Q: The target is an HD domain-containing protein from Pseudomonas.

Target sequence: MNRKQDFYPQALAIAEELYAHKFRSGGKRPYIEHPLMLVEILRAHGFDDDDLLCGAILHDGIEENDHNQALVARLAKRCPVRVFNLLLEVTDAPGLAREARRQEQIDRAHGYTRSAALIRLADKLANMHDILSDPPKWAPKHILSYSEFAMRVVEICRPAAPGLADECKMVFEQIEARYTKPVMPEISSQSPS

Starting minibinder sequence: SAKEVLIEQIKETGIFLEEFIEILEEDDNIEENLEKLKAYLKMAGYNLPKEVDRAIEEEKEKK

Predicted starting complex, target first:
Amino acid sequence: MNRKQDFYPQALAIAEELYAHKFRSGGKRPYIEHPLMLVEILRAHGFDDDDLLCGAILHDGIEENDHNQALVARLAKRCPVRVFNLLLEVTDAPGLAREARRQEQIDRAHGYTRSAALIRLADKLANMHDILSDPPKWAPKHILSYSEFAMRVVEICRPAAPGLADECKMVFEQIEARYTKPVMPEISSQSPS
Amino acid sequence: SAKEVLIEQIKETGIFLEEFIEILEEDDNIEENLEKLKAYLKMAGYNLPKEVDRAIEEEKEKK
Repeated sequence: MNRKQDFYPQALAIAEELYAHKFRSGGKRPYIEHPLMLVEILRAHGFDDDDLLCGAILHDGIEENDHNQALVARLAKRCPVRVFNLLLEVTDAPGLAREARRQEQIDRAHGYTRSAALIRLADKLANMHDILSDPPKWAPKHILSYSEFAMRVVEICRPAAPGLADECKMVFEQIEARYTKPVMPEISSQSPS
Repeated sequence: SAKEVLIEQIKETGIFLEEFIEILEEDDNIEENLEKLKAYLKMAGYNLPKEVDRAIEEEKEKK
């Protein structure tokens, strides 16, 4: 097989720079653990294409650095074109409020390349696992709202890896079970104390 | 040239992309650099003029 040398070692080094001194929303885990989890998920499902794994390890780099234009230009110089294009395919546009950003991600998902869809499936799985294992300090309704948004993206991306989408659905069902208020039996009013 | 068309369109958008312009002006990997710029503008939400797509296709045909 006469393939070019893999870019992933360089992509990982770039990711370490991009995520240096950054933490997940809980404030205790280095941010890079998240894109590393995507790489682990993709490999576990048999997806080991170099461009794909490079896109996964870099996927939050622009967003976590506020879409800094000098940084994006540096990435354009350092990355092969297929890796850079994949990274941008899975980078949300700057300057959108949360709900518009979520809706734009859903809208763009209909046109994803297979690699972009795989990254989104791995991303949603990793984020929903984090909700279960290290929940953010959000009201339950916000956890459910995020998870419902995540599943909209997952279902659009399902054709790329149905097994991975099934895992996303199983984790989502666990989130629903944990954060949905139970149906309350009929209860007399009671005075708050 | 394709580079000149893209530089003119970038200046007309009002986007400060000086570093991307410098990459295009180096002339190394011009086809790839045009694709990278196109991807960036799409990610940022800009509608690219058809002239940009045509310029990129013309560069590909030179190979």

A: All structures and outcomes here come from computation, not from experiment.

Q: True or false: Glu32Val + Lys42Gln weakens the binder's hold on the target.

A: True, predicted binding weakens. In the binder's third helix, Glu32 rests against target Val81, and the backbone of Lys42 hydrogen-bonds to target Arg108. The mutant cannot be placed reliably, so its contacts offer no explanation. The starting design remains the baseline.

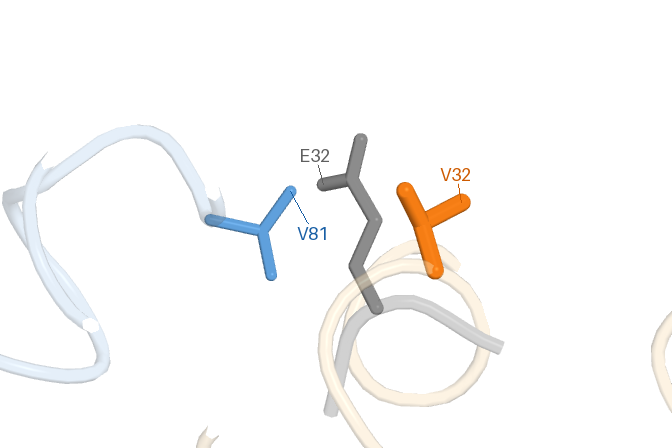
Glu32Val is overlaid on the earlier pose near target Val81, with the old side chain gray, the new one orange and the target blue. In every panel, a dashed line is a polar contact in that particular model; the description keeps to bonds found in a majority of the models.

Q: Should Gly14Pro + Ala44Met be considered a downgrade from the baseline?

A: No, it is a predicted upgrade. Binder Ala44, in the third helix, only grazes target Pro94, whereas the longer methionine packs against it. Binder loop position 14 has no steady contact before or after. Added nonpolar packing may explain the gain, though proline could also stiffen the loop. Both substitutions enter the baseline.

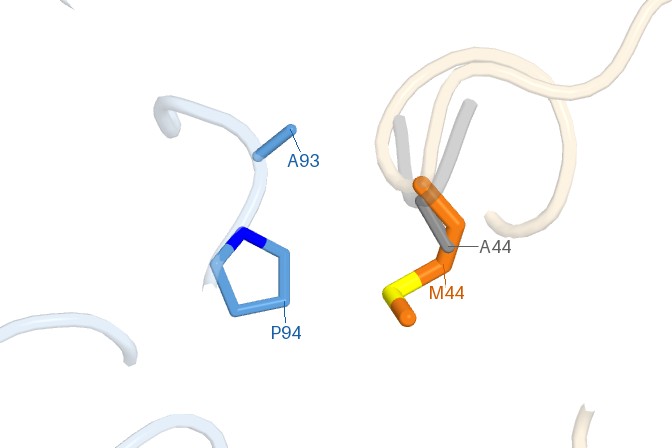
Ala44Met is shown with target Ala93 and Pro94.

Q: Assess whether Glu19Gly + Phe20Asn damages binding.

A: It does; modelled binding suffers. In the baseline's second helix, Glu19 lies against target Ala70 and Ala73, while Phe20 covers target Val72, Ala76 and Phe84. The mutant has no dependable pose and is dropped. It probably gives up hydrophobic packing, and glycine may also loosen the helix.

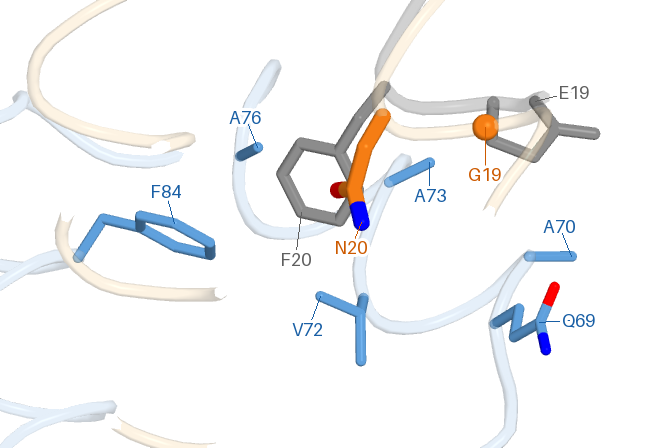
Glu19Gly + Phe20Asn is shown with target Gln69, Ala70, Val72, Ala73, Ala76 and Phe84.

Q: Is Ile23Val + Lys36Tyr + Met43Lys worse at binding than the baseline?

A: Yes, it is predicted to be worse. Binder Ile23 touches target Lys77. Binder Lys36 hydrogen-bonds to the backbone of target Ala76 and Cys79 and lies along Ala76, Val81 and Phe84. Binder Met43 nestles against target His67, Leu88 and Thr91, its backbone bonding to Arg108. The mutant's placement is uncertain. Losing the lysine's bonds or putting charge in the methionine's site could each be costly, and the baseline stays.

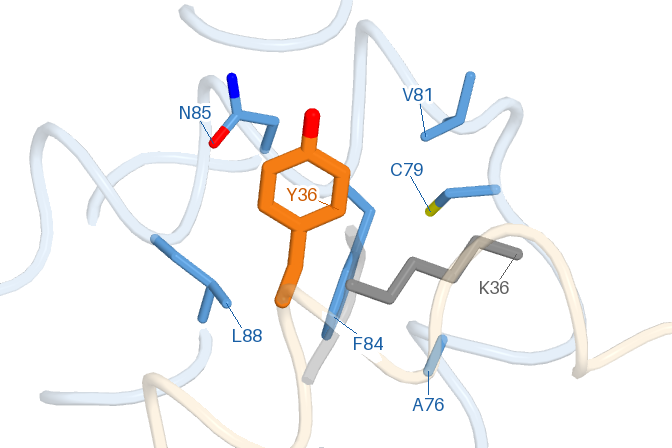
Lys36Tyr is shown with target Ala76, Cys79, Val81, Phe84, Asn85 and Leu88.

Q: Would Phe20Tyr + Glu32Lys + Lys42Phe hurt how this binder sticks?

A: Yes, it's predicted to hurt badly. The original residues meet the target at Val72, Ala76, Phe84, Val81 and Arg108, and no clear pose emerges for their replacements. Tyrosine's hydroxyl may suit the nonpolar patch poorly, but the three effects cannot be separated. None is kept.

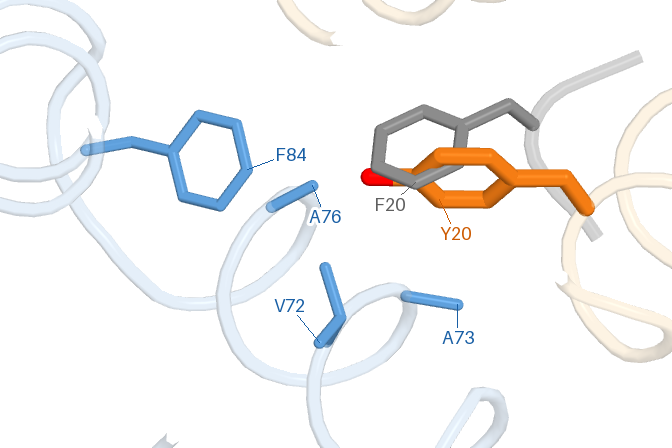
Phe20Tyr is shown with target Val72, Ala73, Ala76 and Phe84.

Q: True or false: Phe16Lys + Ile23Leu makes this a weaker binder.

A: False, predicted binding becomes much stronger. In the binder's loop, Phe16 hardly reaches target Gln69, while Lys16 packs against it and makes a backbone hydrogen bond. In the second helix, Leu23 keeps the contact with target Lys77 and adds Ala76. Binder Glu22 also gains packing and a salt bridge with target Lys77, although binder Glu19 loses target Ala73 and binder Phe20 loses target Ala76. This suggests the region settles into a better fit, and the pair joins the baseline.

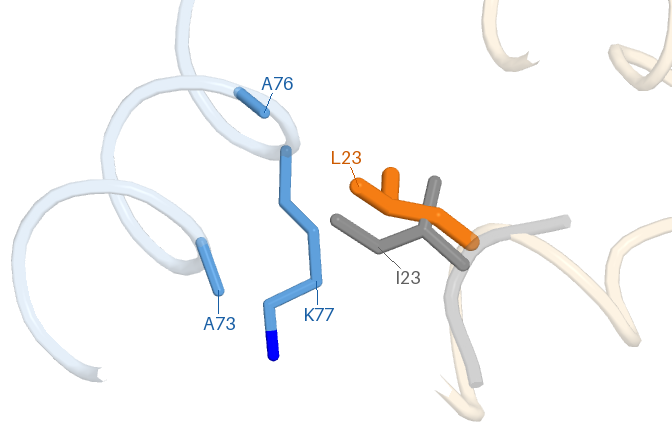
Ile23Leu is shown with target Ala73, Ala76 and Lys77.

Q: Does Glu32Ile + Glu35Met count as a downgrade?

A: Yes, a steep predicted downgrade. Binder Ile32 still meets target Val81, and Met35 now packs there too, where Glu35 only skims target Val81 and Asn85. Binder Phe20 regains target Ala76. However, binder Lys16 stops packing against target Gln69, and binder Glu22 loses its packing and salt bridge with target Lys77. Those losses may outweigh the local gains, and the mutant is set aside.

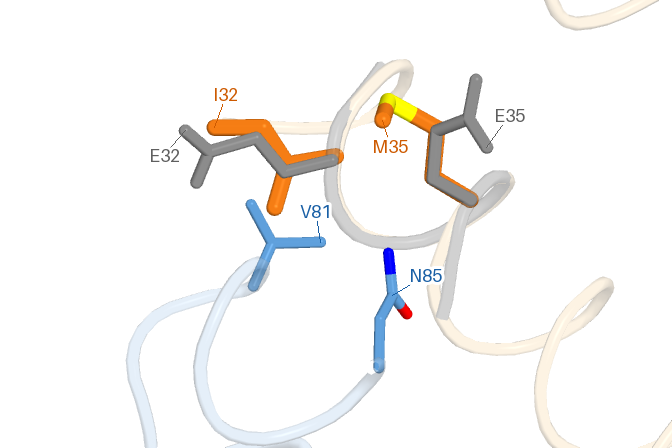
Glu32Ile + Glu35Met is shown with target Val81 and Asn85.

Q: Assess whether Pro14Thr + Ile15Ser + Met44Val damages binding.

A: It does; computed binding suffers greatly. Binder Pro14 and Ile15 only brush target Gln69, while Met44 sits against target Pro94. With no trustworthy pose, I can only infer that valine falls short of that proline or that the loop changes shape. The baseline holds.

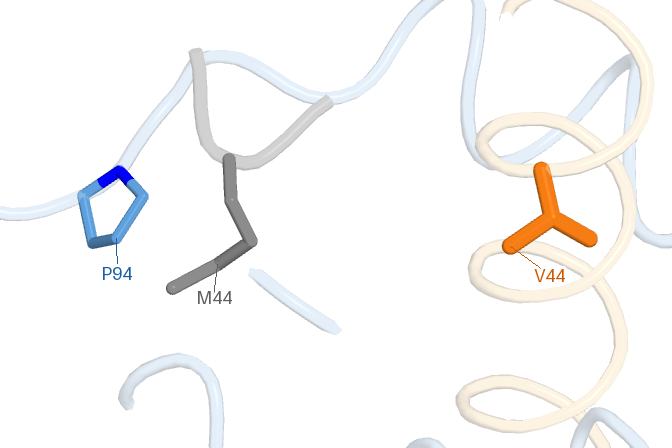
Met44Val is overlaid on the earlier pose beside target Pro94.

Q: Is Pro14Lys + Lys16His worse at binding than the baseline?

A: Yes, far worse in the prediction. Binder Pro14 lightly touches target Gln69, and Lys16 packs and hydrogen-bonds there. The mutant has no settled placement and is not kept. Histidine could in principle make the same backbone bond, so altered loop shape or packing may be responsible.

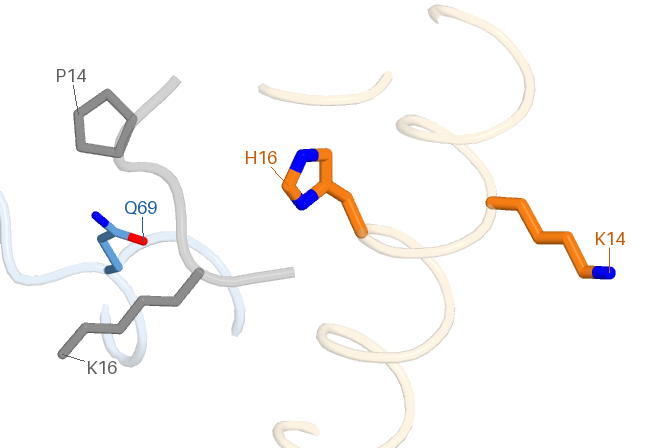
Pro14Lys + Lys16His is overlaid on the earlier pose beside target Gln69.

Q: Would Leu23Val + Met43Arg + Met44Ser hurt the binder's grip?

A: Yes, it's expected to hurt severely. Binder Leu23 contacts target Ala76 and Lys77, and the two methionines cover target His67, Leu88, Thr91 and Pro94. The new contacts cannot be assigned, but shorter, charged or polar replacements plausibly erode this nonpolar packing. The baseline is unchanged.

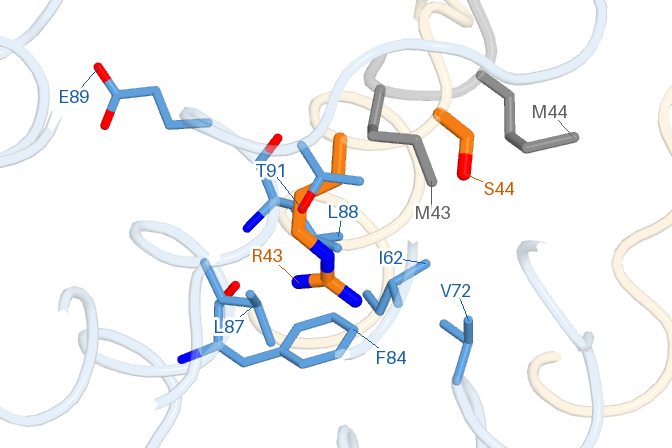
Met43Arg + Met44Ser is overlaid on the earlier pose with target Ile62, Val72, Phe84, Leu87, Leu88, Glu89 and Thr91.

Q: True or false: Leu23Asn + Met43Ile weakens binding.

A: True, predicted binding is far weaker, and no reliable pose remains. Asparagine is a polar substitute for the leucine beside target Ala76 and Lys77. Isoleucine stays hydrophobic, but its branched shape may not fit target His67, Leu88 and Thr91 as flexible methionine does. Either could be responsible, and neither is retained.

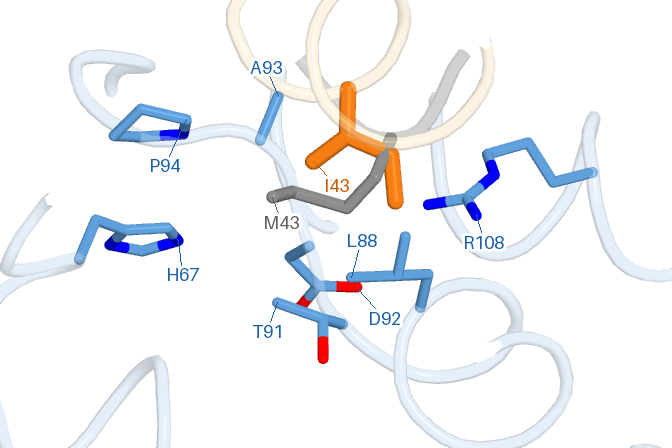
Met43Ile is shown with target His67, Leu88, Thr91, Asp92, Ala93, Pro94 and Arg108.

Q: Should Phe20Trp + Glu35Ile + Val52Ala be considered a downgrade?

A: No, it is a computed upgrade. Binder Phe20 contacts target Ala73 in this baseline, and the larger tryptophan reaches Ala76 and Phe84 as well. Binder Ile35 turns a glancing contact with target Val81 into packing, though binder Leu23 loses target Ala76. Position 52, in the binder's fourth helix, makes no lasting contact either way. Broader hydrophobic coverage is a likely reason, and all three substitutions carry forward.

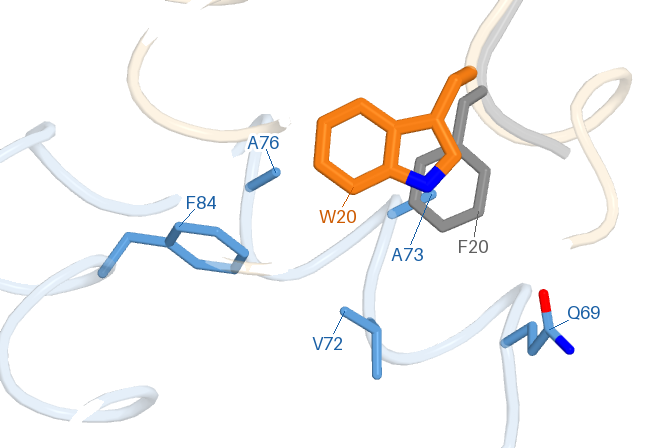
Phe20Trp is shown with target Gln69, Val72, Ala73, Ala76 and Phe84.

Q: Assess whether Ile15Leu + Lys36Trp + Met43Asp damages binding.

A: It does; predicted binding falls sharply. Binder Ile15 scarcely meets target Gln69, but the other two positions are closely engaged. Tryptophan probably cannot reproduce lysine's bonds to the backbone of target Ala76 and Cys79, and aspartate would bring charge near target Leu88. No convincing pose is available to check this, and the baseline stands.

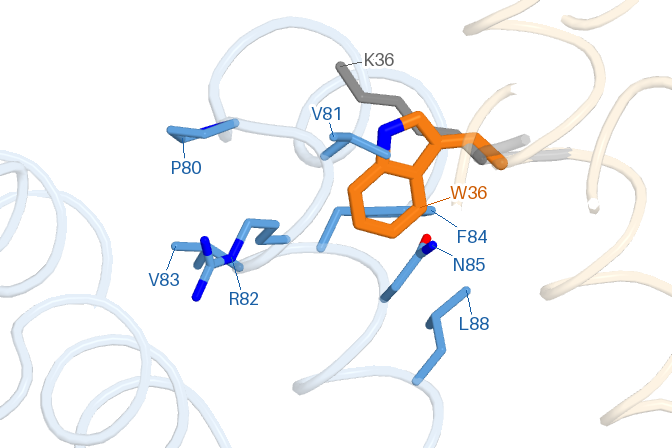
Lys36Trp is overlaid on the earlier pose with target Pro80, Val81, Arg82, Val83, Phe84, Asn85 and Leu88.

Q: Is Glu32Lys + Ala39Gln worse at binding than the baseline?

A: Yes, it is modelled as worse. Binder Glu32 packs against target Val81, which lysine only grazes. At binder position 39, also in the third helix, glutamine keeps alanine's contacts with target Asn85 and Leu88. Lost packing, charge reversal or crowding could each contribute, and the pair is dropped.

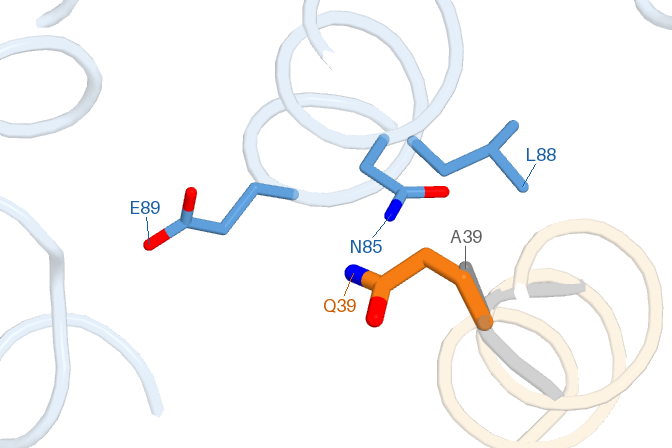
Ala39Gln is shown with target Asn85, Leu88 and Glu89.

Q: Would Leu23Tyr + Lys36Leu hurt how the binder sticks?

A: Yes, it's predicted to hurt greatly. The mutant cannot be positioned with confidence and is not adopted. At binder position 36, leucine lacks the amino group to bond with the backbone of target Ala76 and Cys79. At position 23, tyrosine may be too bulky beside target Lys77.

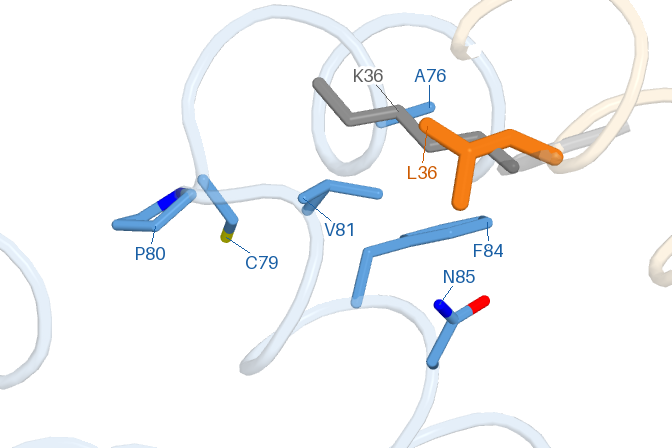
Lys36Leu is shown with target Ala76, Cys79, Pro80, Val81, Phe84 and Asn85.

Q: Which design comes out best overall?

A: The one carrying Gly14Pro + Phe16Lys + Phe20Trp + Ile23Leu + Glu35Ile + Ala44Met + Val52Ala. Its predicted binding is far better than the starting design's, and its interface is modelled with confidence.

Final sequence: SAKEVLIEQIKETPIKLEEWIELLEEDDNIEENLIKLKAYLKMMGYNLPKEADRAIEEEKEKK

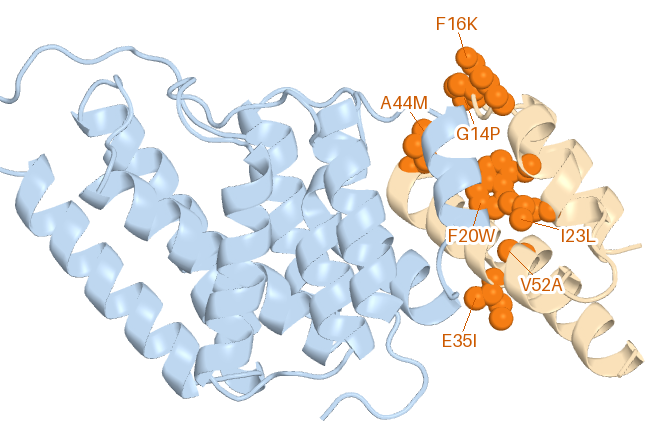
The final complex shows the target in pale blue and the binder in pale orange, with side chains that differ from the start as orange spheres.

Q: What does this target want from a binder?

A: The predictions favor hydrophobic packing from two helices, supported by polar bonds. On the binder's second helix, that means a large aromatic at 20 over target Ala73, Ala76 and Phe84, with leucine at 23 and a salt-bridging glutamate at 22 against target Lys77. In the preceding loop, Pro14 and Lys16 make backbone hydrogen bonds to target Gln69.

On the binder's third helix, they favor Lys36 bonding to the backbone of target Ala76 and Cys79, Met43 against target His67, Leu88 and Thr91, and Met44 reaching target Pro94. Binder Glu32 and Ile35 meet target Val81, small Ala39 and aromatic Tyr40 meet target Leu88, and the binder backbone at 42 and 43 bonds to target Arg108.

They disfavor mutants that replace binder Glu32, Lys36 or Met43, shorten Met44, or remove Pro14. Because every substitution comes in combination with others, these preferences at individual positions remain inferences.